User: The target is a DUF3077 domain-containing protein from Pseudomonas.

Target sequence: MTTDHDLKTVGKTLFGRYDAENIPLFSVSAGVSIEEALEHASCLMGCVRELTLVDSMGDEADVRVWSAHYLGEMAKAIIDDVTIGLKHSRTRP

Starting antibody Fv, numbered sequentially along each chain: VH: EVQLVQSGAEVKKPGSSVKVSCKASGGTFFGYVVSWVRQAPGQGLEWMGGYLSAFLLANYAQKFQGRVTITADESTSTAYMELSSLRSEDTAVYYCARQMPGGFIKLVDADEYSDYWGQGTLVTVSS VL: DIQMTQSPSSLSASVGDRVTITCRASQSVSRFLNWYQQKPGKAPKLLIYDASSLQSGVPSRFSGSGSGTDFTLTISSLQPEDFATYYCQQHYTFLWTFGQGTKLEIK

In silico complex, binder last:
């Protein structure tokens, strides 16, 4: 078991499925400290919050909704990747 | 091989707008960031903004917020940068680049680190 | 905005010298720091990505190190074609920034 600042993203979470074949375009980068990764996910969710507060009558509302969706997906992927790494560090044989 | 070809040099009057194009051959912008970077004579590189079309997300440096628009047309593999309310200090060479999506995510199955640049477009703003 | 500060702003060196250029970020950028080379009249060329990874086609005399806020580009044995301006660039946030540049001149 390593210390908390040694725990890092594992790079196993895939996301960004845009086509009918449902093949993911992106992965989470491996080797990012969990603190930095969670701070980034928090910033992404802050952006999602701001995008979803915009008046529905404003220009480009559909684009903002899709941008919020993709940023939310990225934030979730980062958190899932951190979670995988934490579970693996606790289940060593 | 990916190659980026930009539109030709332009001379503009203060207060007008310029729209520079950047056409990719041998590849797509989808999944990458198209960046626009300018360089005034004798000066350093200045990142203006980037567009990640997979997220429908544009980000602009604060200095250019409100004056710059970056878009991409995936059907023609062409990116655009439009800069409005031109001033003499906007005289610069403007580069486009197709770059990796940024630090926390990677493209699955990328065979190399993408970093392709156009040849640059000189925009001169003079009265 | 994350500010990137390079040192030195310029330096003179001879062919064969070992050259070191530093880049300091105003806050941590993890390993998400790139190094570029630019010659007059040309677009920038990526040398090093993510602090220490050598870009395809770049000579092994170029190396990068660092993480967090302090980064170094090293040229182990300077060649005539290495006289250029060098930039660091962070891609940690969605708002990317370049350092001000380091001009490397022939002595």
């Amino acid at each position: 078991m390593t210390t908390d600042h040694d725990l890092k993203t594992v790079g196993k979470t895939l996301f960004g499925r845009y086509d009918a074949e449902n093949i993911p375009l992106f992965s989470v980068s491996a080797g990012v400290s969990i603190e930095e990764a969670l701070e980034h996910a928090s910033c992404l969710m802050g952006c999602v919050r701001e995008l979803t507060l915009v008046d529905s009558m404003g220009d480009e509302a559909d684009v903002r909704v899709w941008s919020a969706h993709y940023l939310g997906e990225m934030a979730k992927a980062i958190i899932d990747d951190v979670t995988i790494g934490l579970k693996h560090s606790r289940t060593r044989p | 091989e990916v190659q980026l070809v930009q539109s030709g040099a332009e001379v503009k009057k203060p207060g007008s707008s310029v729209k520079v194009s950047c056409k990719a051959s041998g590849g797509t912008f989808f999944g990458y960031v198209v960046s626009w970077v300018r360089q005034a004579p004798g000066q350093g590189l200045e990142w203006m903004g980037g567009y990640l079309s997979a997220f429908l997300l544009a980000n602009y440096a604060q200095k250019f917020q409100g004056r710059v628009t970056i878009t991409a047309d995936e059907s023609t593999s062409t990116a655009y940068m439009e800069l409005s309310s031109l001033r003499s200090e906007d005289t610069a060479v403007y580069y486009c680049a197709r770059q990796m999506p940024g630090g926390f995510i990677k493209l699955v199955d990328a065979d190399e680190y993408s970093d392709y640049w156009g040849q640059g477009t000189l925009v001169t703003v003079s009265s | 905005d994350i500010q990137m500060t390079q040192s030195p702003s310029s330096l003179s060196a001879s062919v064969g010298d070992r050259v070191t250029i530093t880049c300091r970020a105003s806050q941590s950028v993890s390993r998400f720091l790139n190094w570029y080379q630019q010659k007059p009249g040309k677009a920038p060329k990526l040398l090093i990505y993510d602090a220490s990874s050598l870009q395809s086609g770049v000579p092994s005399r170029f190396s990068g190190s660092g993480s967090g806020t302090d980064f170094t580009l090293t040229i182990s044995s300077l060649q005539p074609e290495d006289f250029a301006t060098y930039y660091c660039q962070q891609h940690y946030t969605f708002l990317w920034t370049f350092g001000q540049g380091t001009k490397l001149e022939i002595k």

Advisor: All structures and outcomes here are computed by a model, and none has been tested experimentally.

User: What does VH Gly31→Ser + VL Tyr92→Leu do?

Advisor: It gives a predicted loss, so the starting Fv remains the working design. VH Ser31 rests against target Phe26, which glycine only grazed. VL Leu92 gives up tyrosine's faint contacts with target Glu36, Glu39 and His40, and VH Phe55 loses target Leu71. These small shifts do not clearly explain the result.

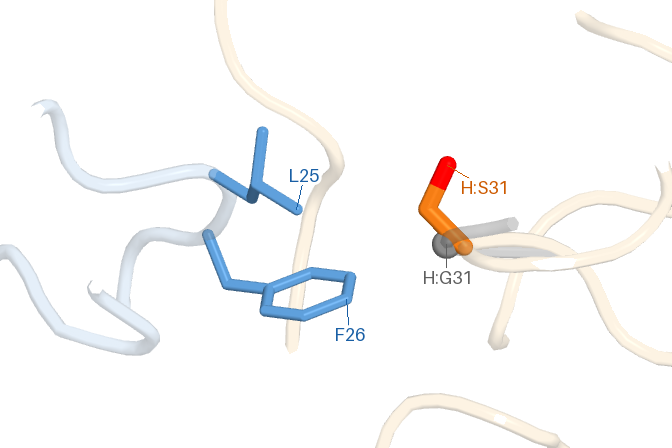
VH Gly31→Ser beside target Leu25 and Phe26, with the old side chain in gray, the new one in orange and target residues in blue. In every panel, a dashed line is a polar contact in that particular model; the text follows the consensus of the predictions, so the two can differ.

User: And VH Leu56→Asp + VH Ile105→Asp?

Advisor: This mutant is predicted to bind far worse, and no reliable complex emerges. In the working design, VH Leu56 lies against target Trp66, while VH Ile105 in CDR-H3 sits among target Phe15, Phe26 and Met74. Burying a charge at either nonpolar site is probably costly.

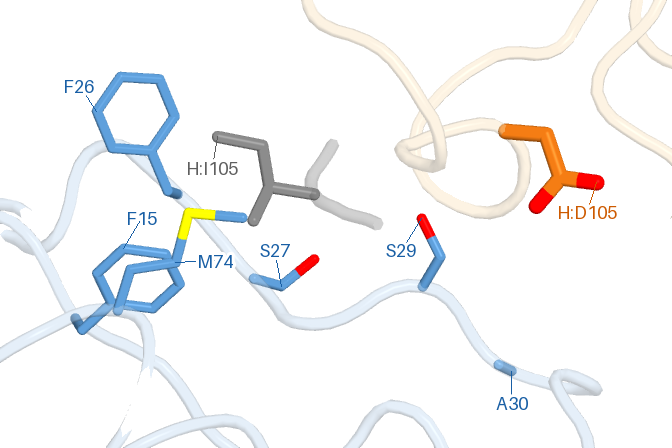
VH Ile105→Asp laid onto the earlier pose, with target Phe15, Phe26 and Met74.

User: How about VH Phe30→Tyr + VH Lys106→Tyr?

Advisor: The calculation strongly disfavors it and cannot place the antibody with confidence. VH Phe30 touched target Tyr18 and Leu25. VH Lys106 paired its backbone with target Ser27 and leaned on target Ser29. A ring might fit poorly along that strand, but the two substitutions cannot be separated.

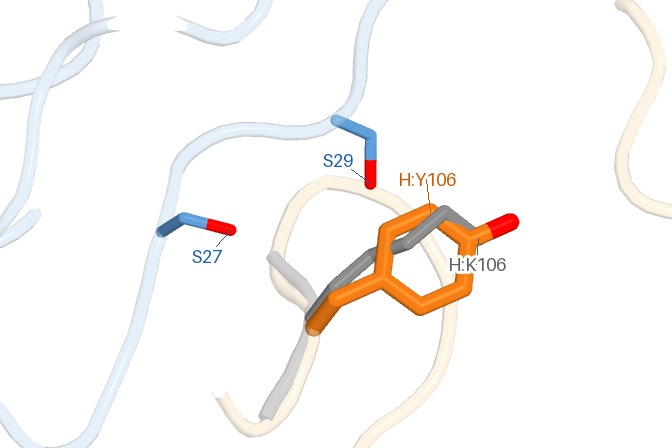
VH Lys106→Tyr with target Ser27 and Ser29.

User: What happens with VH Phe55→Asn + VL Arg31→Thr?

Advisor: The pair is predicted to bind worse. VH Phe55 in CDR-H2 lay against target Phe26, Tyr70, Leu71 and Met74, whereas asparagine meets only target Tyr18 and Tyr70. A polar amide likely suits this hydrophobic patch poorly. VL Thr31 also loses arginine's hydrogen bond to the backbone of target Ala30.

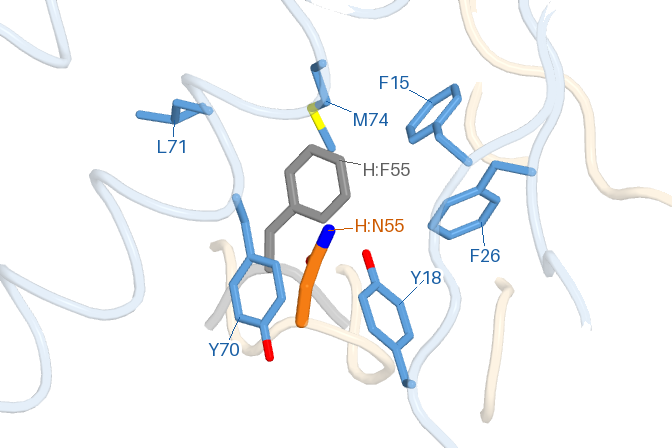
VH Phe55→Asn among target Tyr18, Phe26, Tyr70, Leu71 and Met74.

User: What about VH Ile105→Lys + VH Lys106→Asp?

Advisor: That is a large predicted loss, with no dependable binding mode. The hydrophobic site of VH Ile105 plausibly resists a positive charge as it does a negative one. However, aspartate at VH 106 could also upset the backbone pairing with target Ser27.

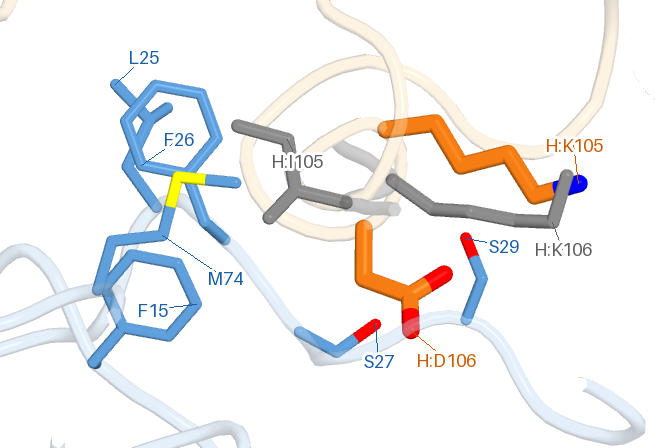
VH Ile105→Lys + VH Lys106→Asp laid onto the earlier pose, with target Phe15, Phe26, Ser27, Ser29 and Met74.

User: How does VH Phe30→Ile + VH Phe55→Tyr fare?

Advisor: It is disfavored by the calculation. VH Ile30 keeps target Tyr18 but loses target Leu25. VH Tyr55 gains hydrogen bonds to target Glu73 and the target Gly16 backbone, yet leaves target Leu71, and CDR-H2 loses its backbone hydrogen bonds to target Tyr18 and Ser67. The new bonds may not repay that rearrangement.

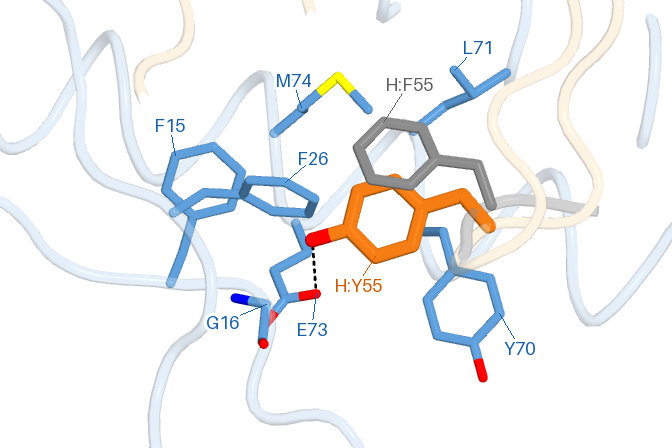
VH Phe55→Tyr with target Gly16, Tyr70, Leu71 and Glu73.

User: And VH Phe104→Thr + VH Lys106→Ser?

Advisor: The mutant is predicted to bind much worse. Both positions keep their backbone pairing, and the new residues hydrogen bond to target His40 and Ser29, respectively. But VH Phe104 covered target Val32, Glu36, Ala37 and His40, and threonine packs only against the valine. Polar bonds seem a poor exchange for that coverage.

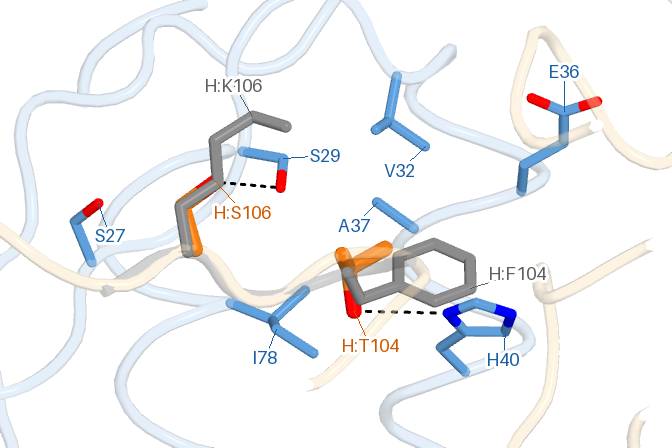
VH Phe104→Thr + VH Lys106→Ser with target Ser27, Ser29, Val32, Ala37 and His40.

User: What comes of VH Leu56→Met + VL Phe32→Ser?

Advisor: A predicted loss. VH Met56 keeps target Trp66 and extends to target Val63 and Tyr70. Meanwhile VL Ser32 loses the ring's contact with target Val32, and neighboring VL Arg31 loses its bond to target Ala30. The weaker CDR-L1 contact may outweigh methionine's longer reach.

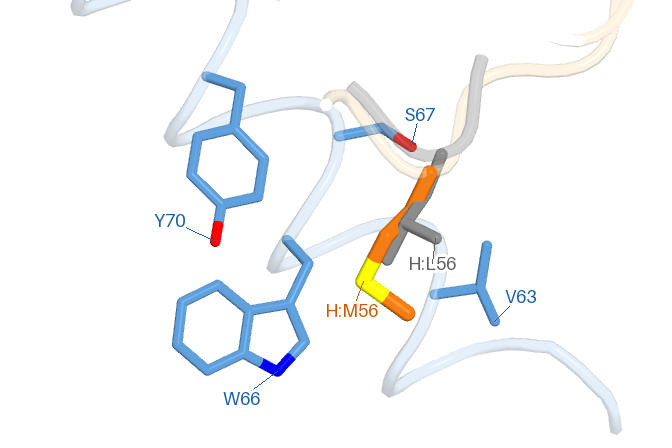
VH Leu56→Met with target Val63, Trp66, Ser67 and Tyr70.

User: What about VH Phe55→Val + VH Phe104→Leu?

Advisor: This mutant is predicted to bind better and becomes the working design. VH Val55 keeps target Tyr70 and Met74 and adds target Tyr18, while VH Leu52 takes up contact with target Phe26. VH Leu104 retains target Val32, His40 and the Ser29 backbone pairing, and reaches target Ile78. Smaller side chains that remain hydrophobic may settle in more easily, though neither can be credited alone.

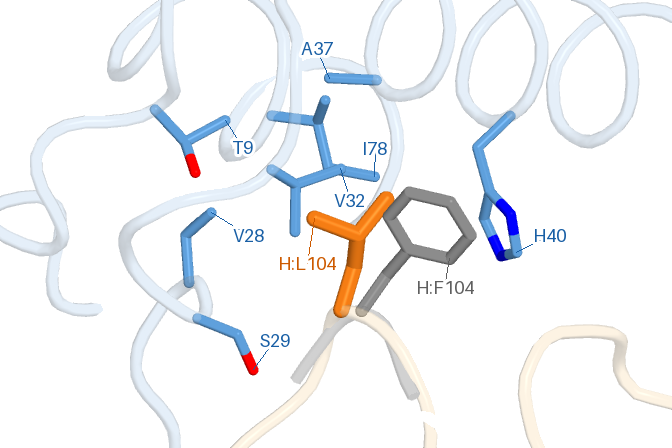
VH Phe104→Leu with target Ser29, Val32, His40 and Ile78.

User: On that background, what does VH Phe30→Arg + VL Tyr92→Ser do?

Advisor: It brings a predicted gain, and both substitutions join the working design. VH Arg30 trades contact with target Leu25 for a salt bridge to target Asp19, which neither tyrosine nor isoleucine could supply. VL Ser92 gives up tyrosine's packing against target Glu36 and just brushes target His40. The salt bridge is the likelier contributor, but it is not isolated.

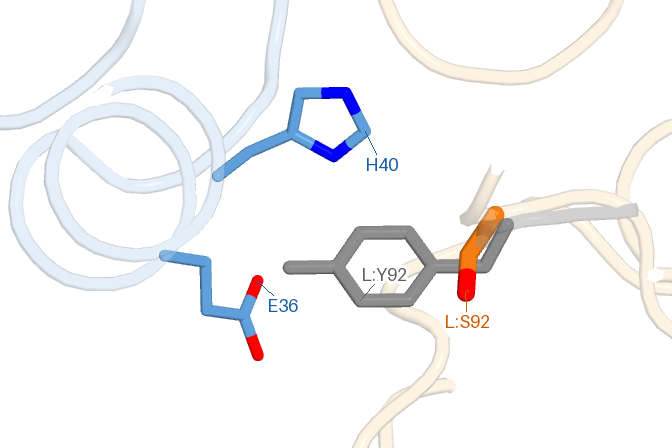
VL Tyr92→Ser with target Glu36 and His40.

User: And VH Val55→Ile + VH Ile105→Leu?

Advisor: Predicted binding is essentially unchanged, so the working design stays as it is. VH Ile55 still meets target Tyr18 and Tyr70, and VH Leu105 still meets target Phe15 and Phe26, though both lose target Met74. These sites appear to tolerate modest changes of aliphatic shape.

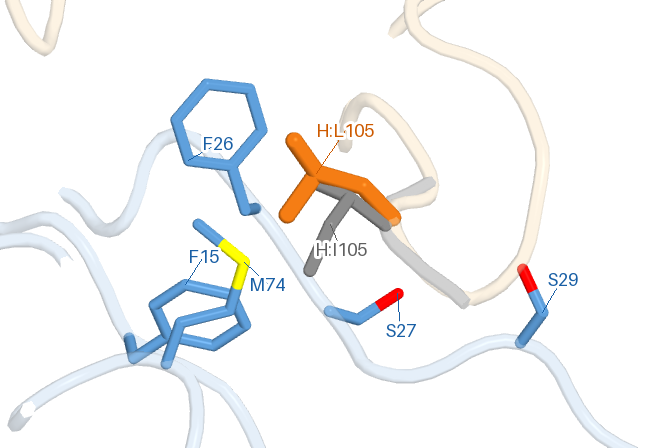
VH Ile105→Leu with target Phe15, Phe26 and Met74.

User: How about VH Leu107→Ile + VL Phe32→Tyr?

Advisor: The calculation disfavors this by a wide margin. VH Ile107 keeps target Phe26 but loses target Leu25. VL Phe32 lay against target Ser29 and Val32, while tyrosine hardly reaches the valine. Hydrogen bonds from VH Gly103, VL Ser28 and VL Arg31 also vanish, suggesting that the added hydroxyl may disturb the surrounding fit.

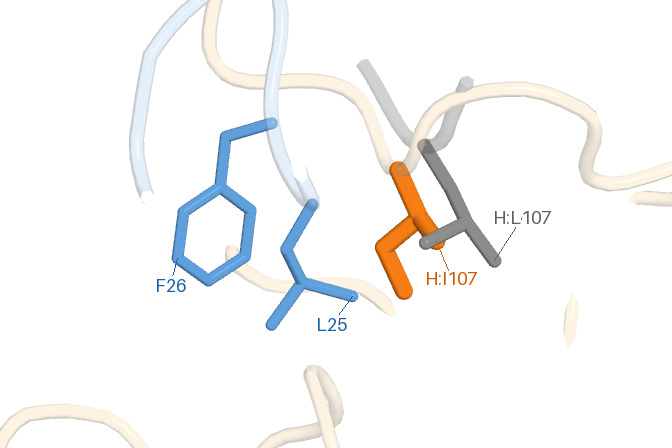
VH Leu107→Ile with target Leu25 and Phe26.

User: What if it is VH Leu107→Ala + VL Phe32→Tyr?

Advisor: That too is a large predicted loss. VH Ala107 loses target Phe26 and only skims target Leu25. VL Tyr32 again makes little contact, and the bonds from VH Gly103 to target Ser29 and from VL Ser28 to target Glu36 again disappear. The shared tyrosine is suspect, but both mutants also reduce packing at VH 107.

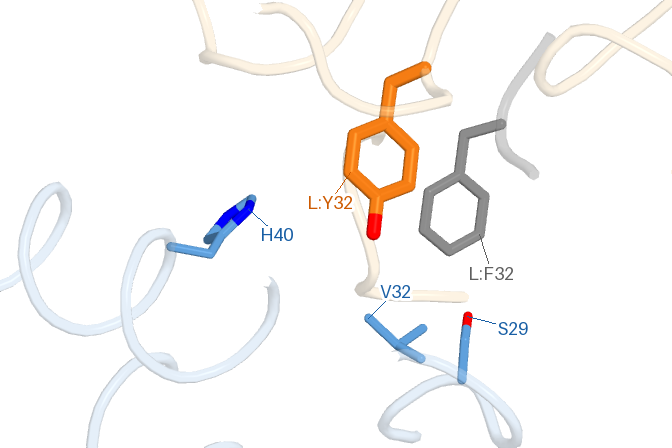
VL Phe32→Tyr with target Ser29, Val32 and His40.

User: What does VH Leu52→Ile + VL Ser92→Glu give?

Advisor: It is predicted to bind worse. VH Ile52 loses most of leucine's contact with target Phe26. VL Glu92 hydrogen bonds to target His40 but brings a negative charge close to target Glu36. Repulsion and looser packing could both contribute.

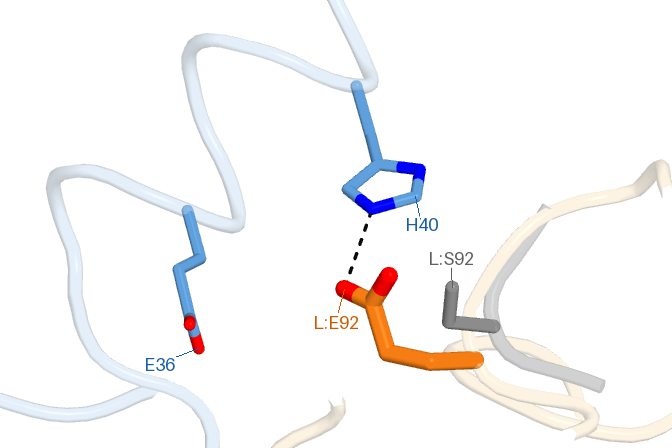
VL Ser92→Glu with target Glu36 and His40.

User: And VH Ala54→Ile + VH Met100→Glu?

Advisor: The calculation favors this mutant, which becomes the working design. VH Ala54 only grazed target Tyr18, Leu25 and Phe26, and isoleucine packs against all three. VH 100 has no stable target contact as either residue. Filling the hydrophobic gap is the plausible explanation, although an indirect effect of the glutamate remains possible.

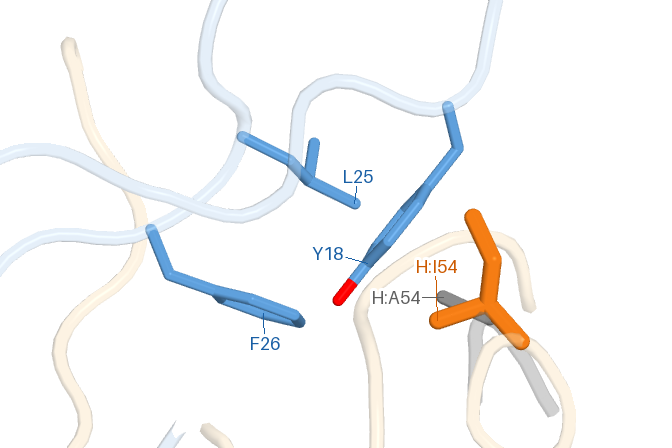
VH Ala54→Ile with target Tyr18, Leu25 and Phe26.

User: How does VH Leu56→Gly + VH Ile105→Thr fare?

Advisor: It is predicted to bind far worse, with no trustworthy placement on the target. Glycine removes the VH side chain now resting on target Tyr70 and may loosen CDR-H2. Threonine is branched like isoleucine, but is smaller and puts a hydroxyl where target Phe15, Phe26 and Met74 probably need hydrocarbon.

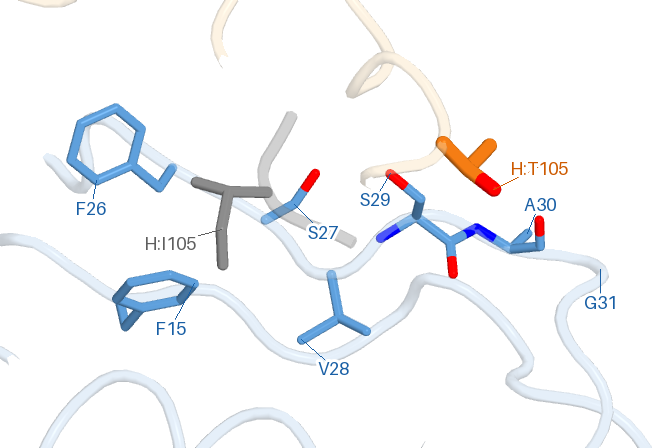
VH Ile105→Thr laid onto the earlier pose, with target Phe15, Phe26 and Ser29.

User: What about VH Val55→Phe + VH Val108→Pro?

Advisor: The result is a large predicted loss. VH Phe55 regains target Phe26, but VH Leu52 loses that residue and VH Leu56 loses target Tyr70. VH Pro108 still touches target Leu25 and Phe26, yet valine's backbone hydrogen bond with Leu25 is gone. Proline has no amide hydrogen to donate, so interrupted strand pairing is a likely cause.

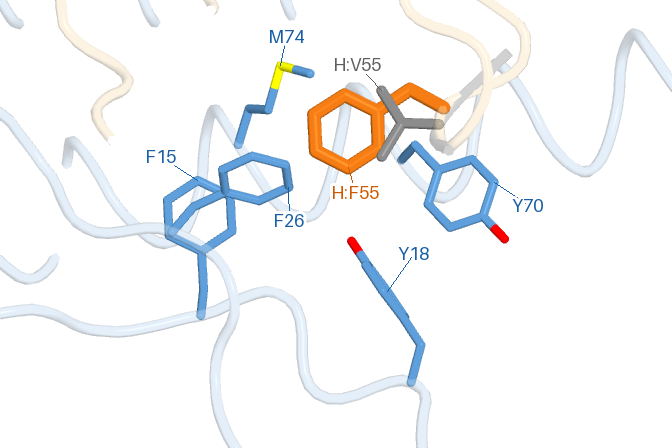
VH Val55→Phe with target Tyr18, Phe26, Tyr70 and Met74.

User: Which design is best overall?

Advisor: The working design, carrying VH Phe30→Arg + VH Ala54→Ile + VH Phe55→Val + VH Met100→Glu + VH Phe104→Leu + VL Tyr92→Ser. It is predicted to bind far better than the starting Fv, with a confidently modelled interface.

Its sequence is: VH: EVQLVQSGAEVKKPGSSVKVSCKASGGTFRGYVVSWVRQAPGQGLEWMGGYLSIVLLANYAQKFQGRVTITADESTSTAYMELSSLRSEDTAVYYCARQEPGGLIKLVDADEYSDYWGQGTLVTVSS VL: DIQMTQSPSSLSASVGDRVTITCRASQSVSRFLNWYQQKPGKAPKLLIYDASSLQSGVPSRFSGSGSGTDFTLTISSLQPEDFATYYCQQHSTFLWTFGQGTKLEIK

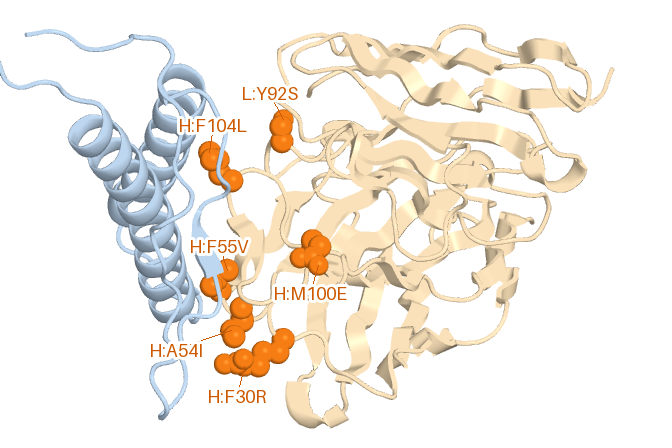
The whole final complex, with the target in pale blue, the binder in pale orange and side chains that differ from the start as orange spheres.

User: What does this target want from a binder?

Advisor: The predictions favor a CDR-H3 that pairs like a strand, with VH 104, 106 and 108 making backbone hydrogen bonds to target Ser29, Ser27 and Leu25. Its side chains should be mostly hydrophobic: leucine at VH 104 toward target Val32 and Ile78, isoleucine or leucine at VH 105 against target Phe15 and Phe26, and leucine at VH 107. Lysine is best kept at VH 106.

In CDR-H2, they favor aliphatic residues against target Tyr18, Phe26, Tyr70 and Met74: leucine at VH 52 and 56, isoleucine at VH 54, and valine or isoleucine at VH 55. Around this core, they favor VH Arg30 beside target Asp19, VL Arg31 at target Ala30, VL Phe32 against target Val32, and a small, neutral VL 92.

They disfavor charged or polar side chains at the hydrophobic sites, proline in the paired strand, and negative charge near target Glu36, even when hydrogen bonds are gained. Because every mutant changes two positions, each single-residue preference remains an inference.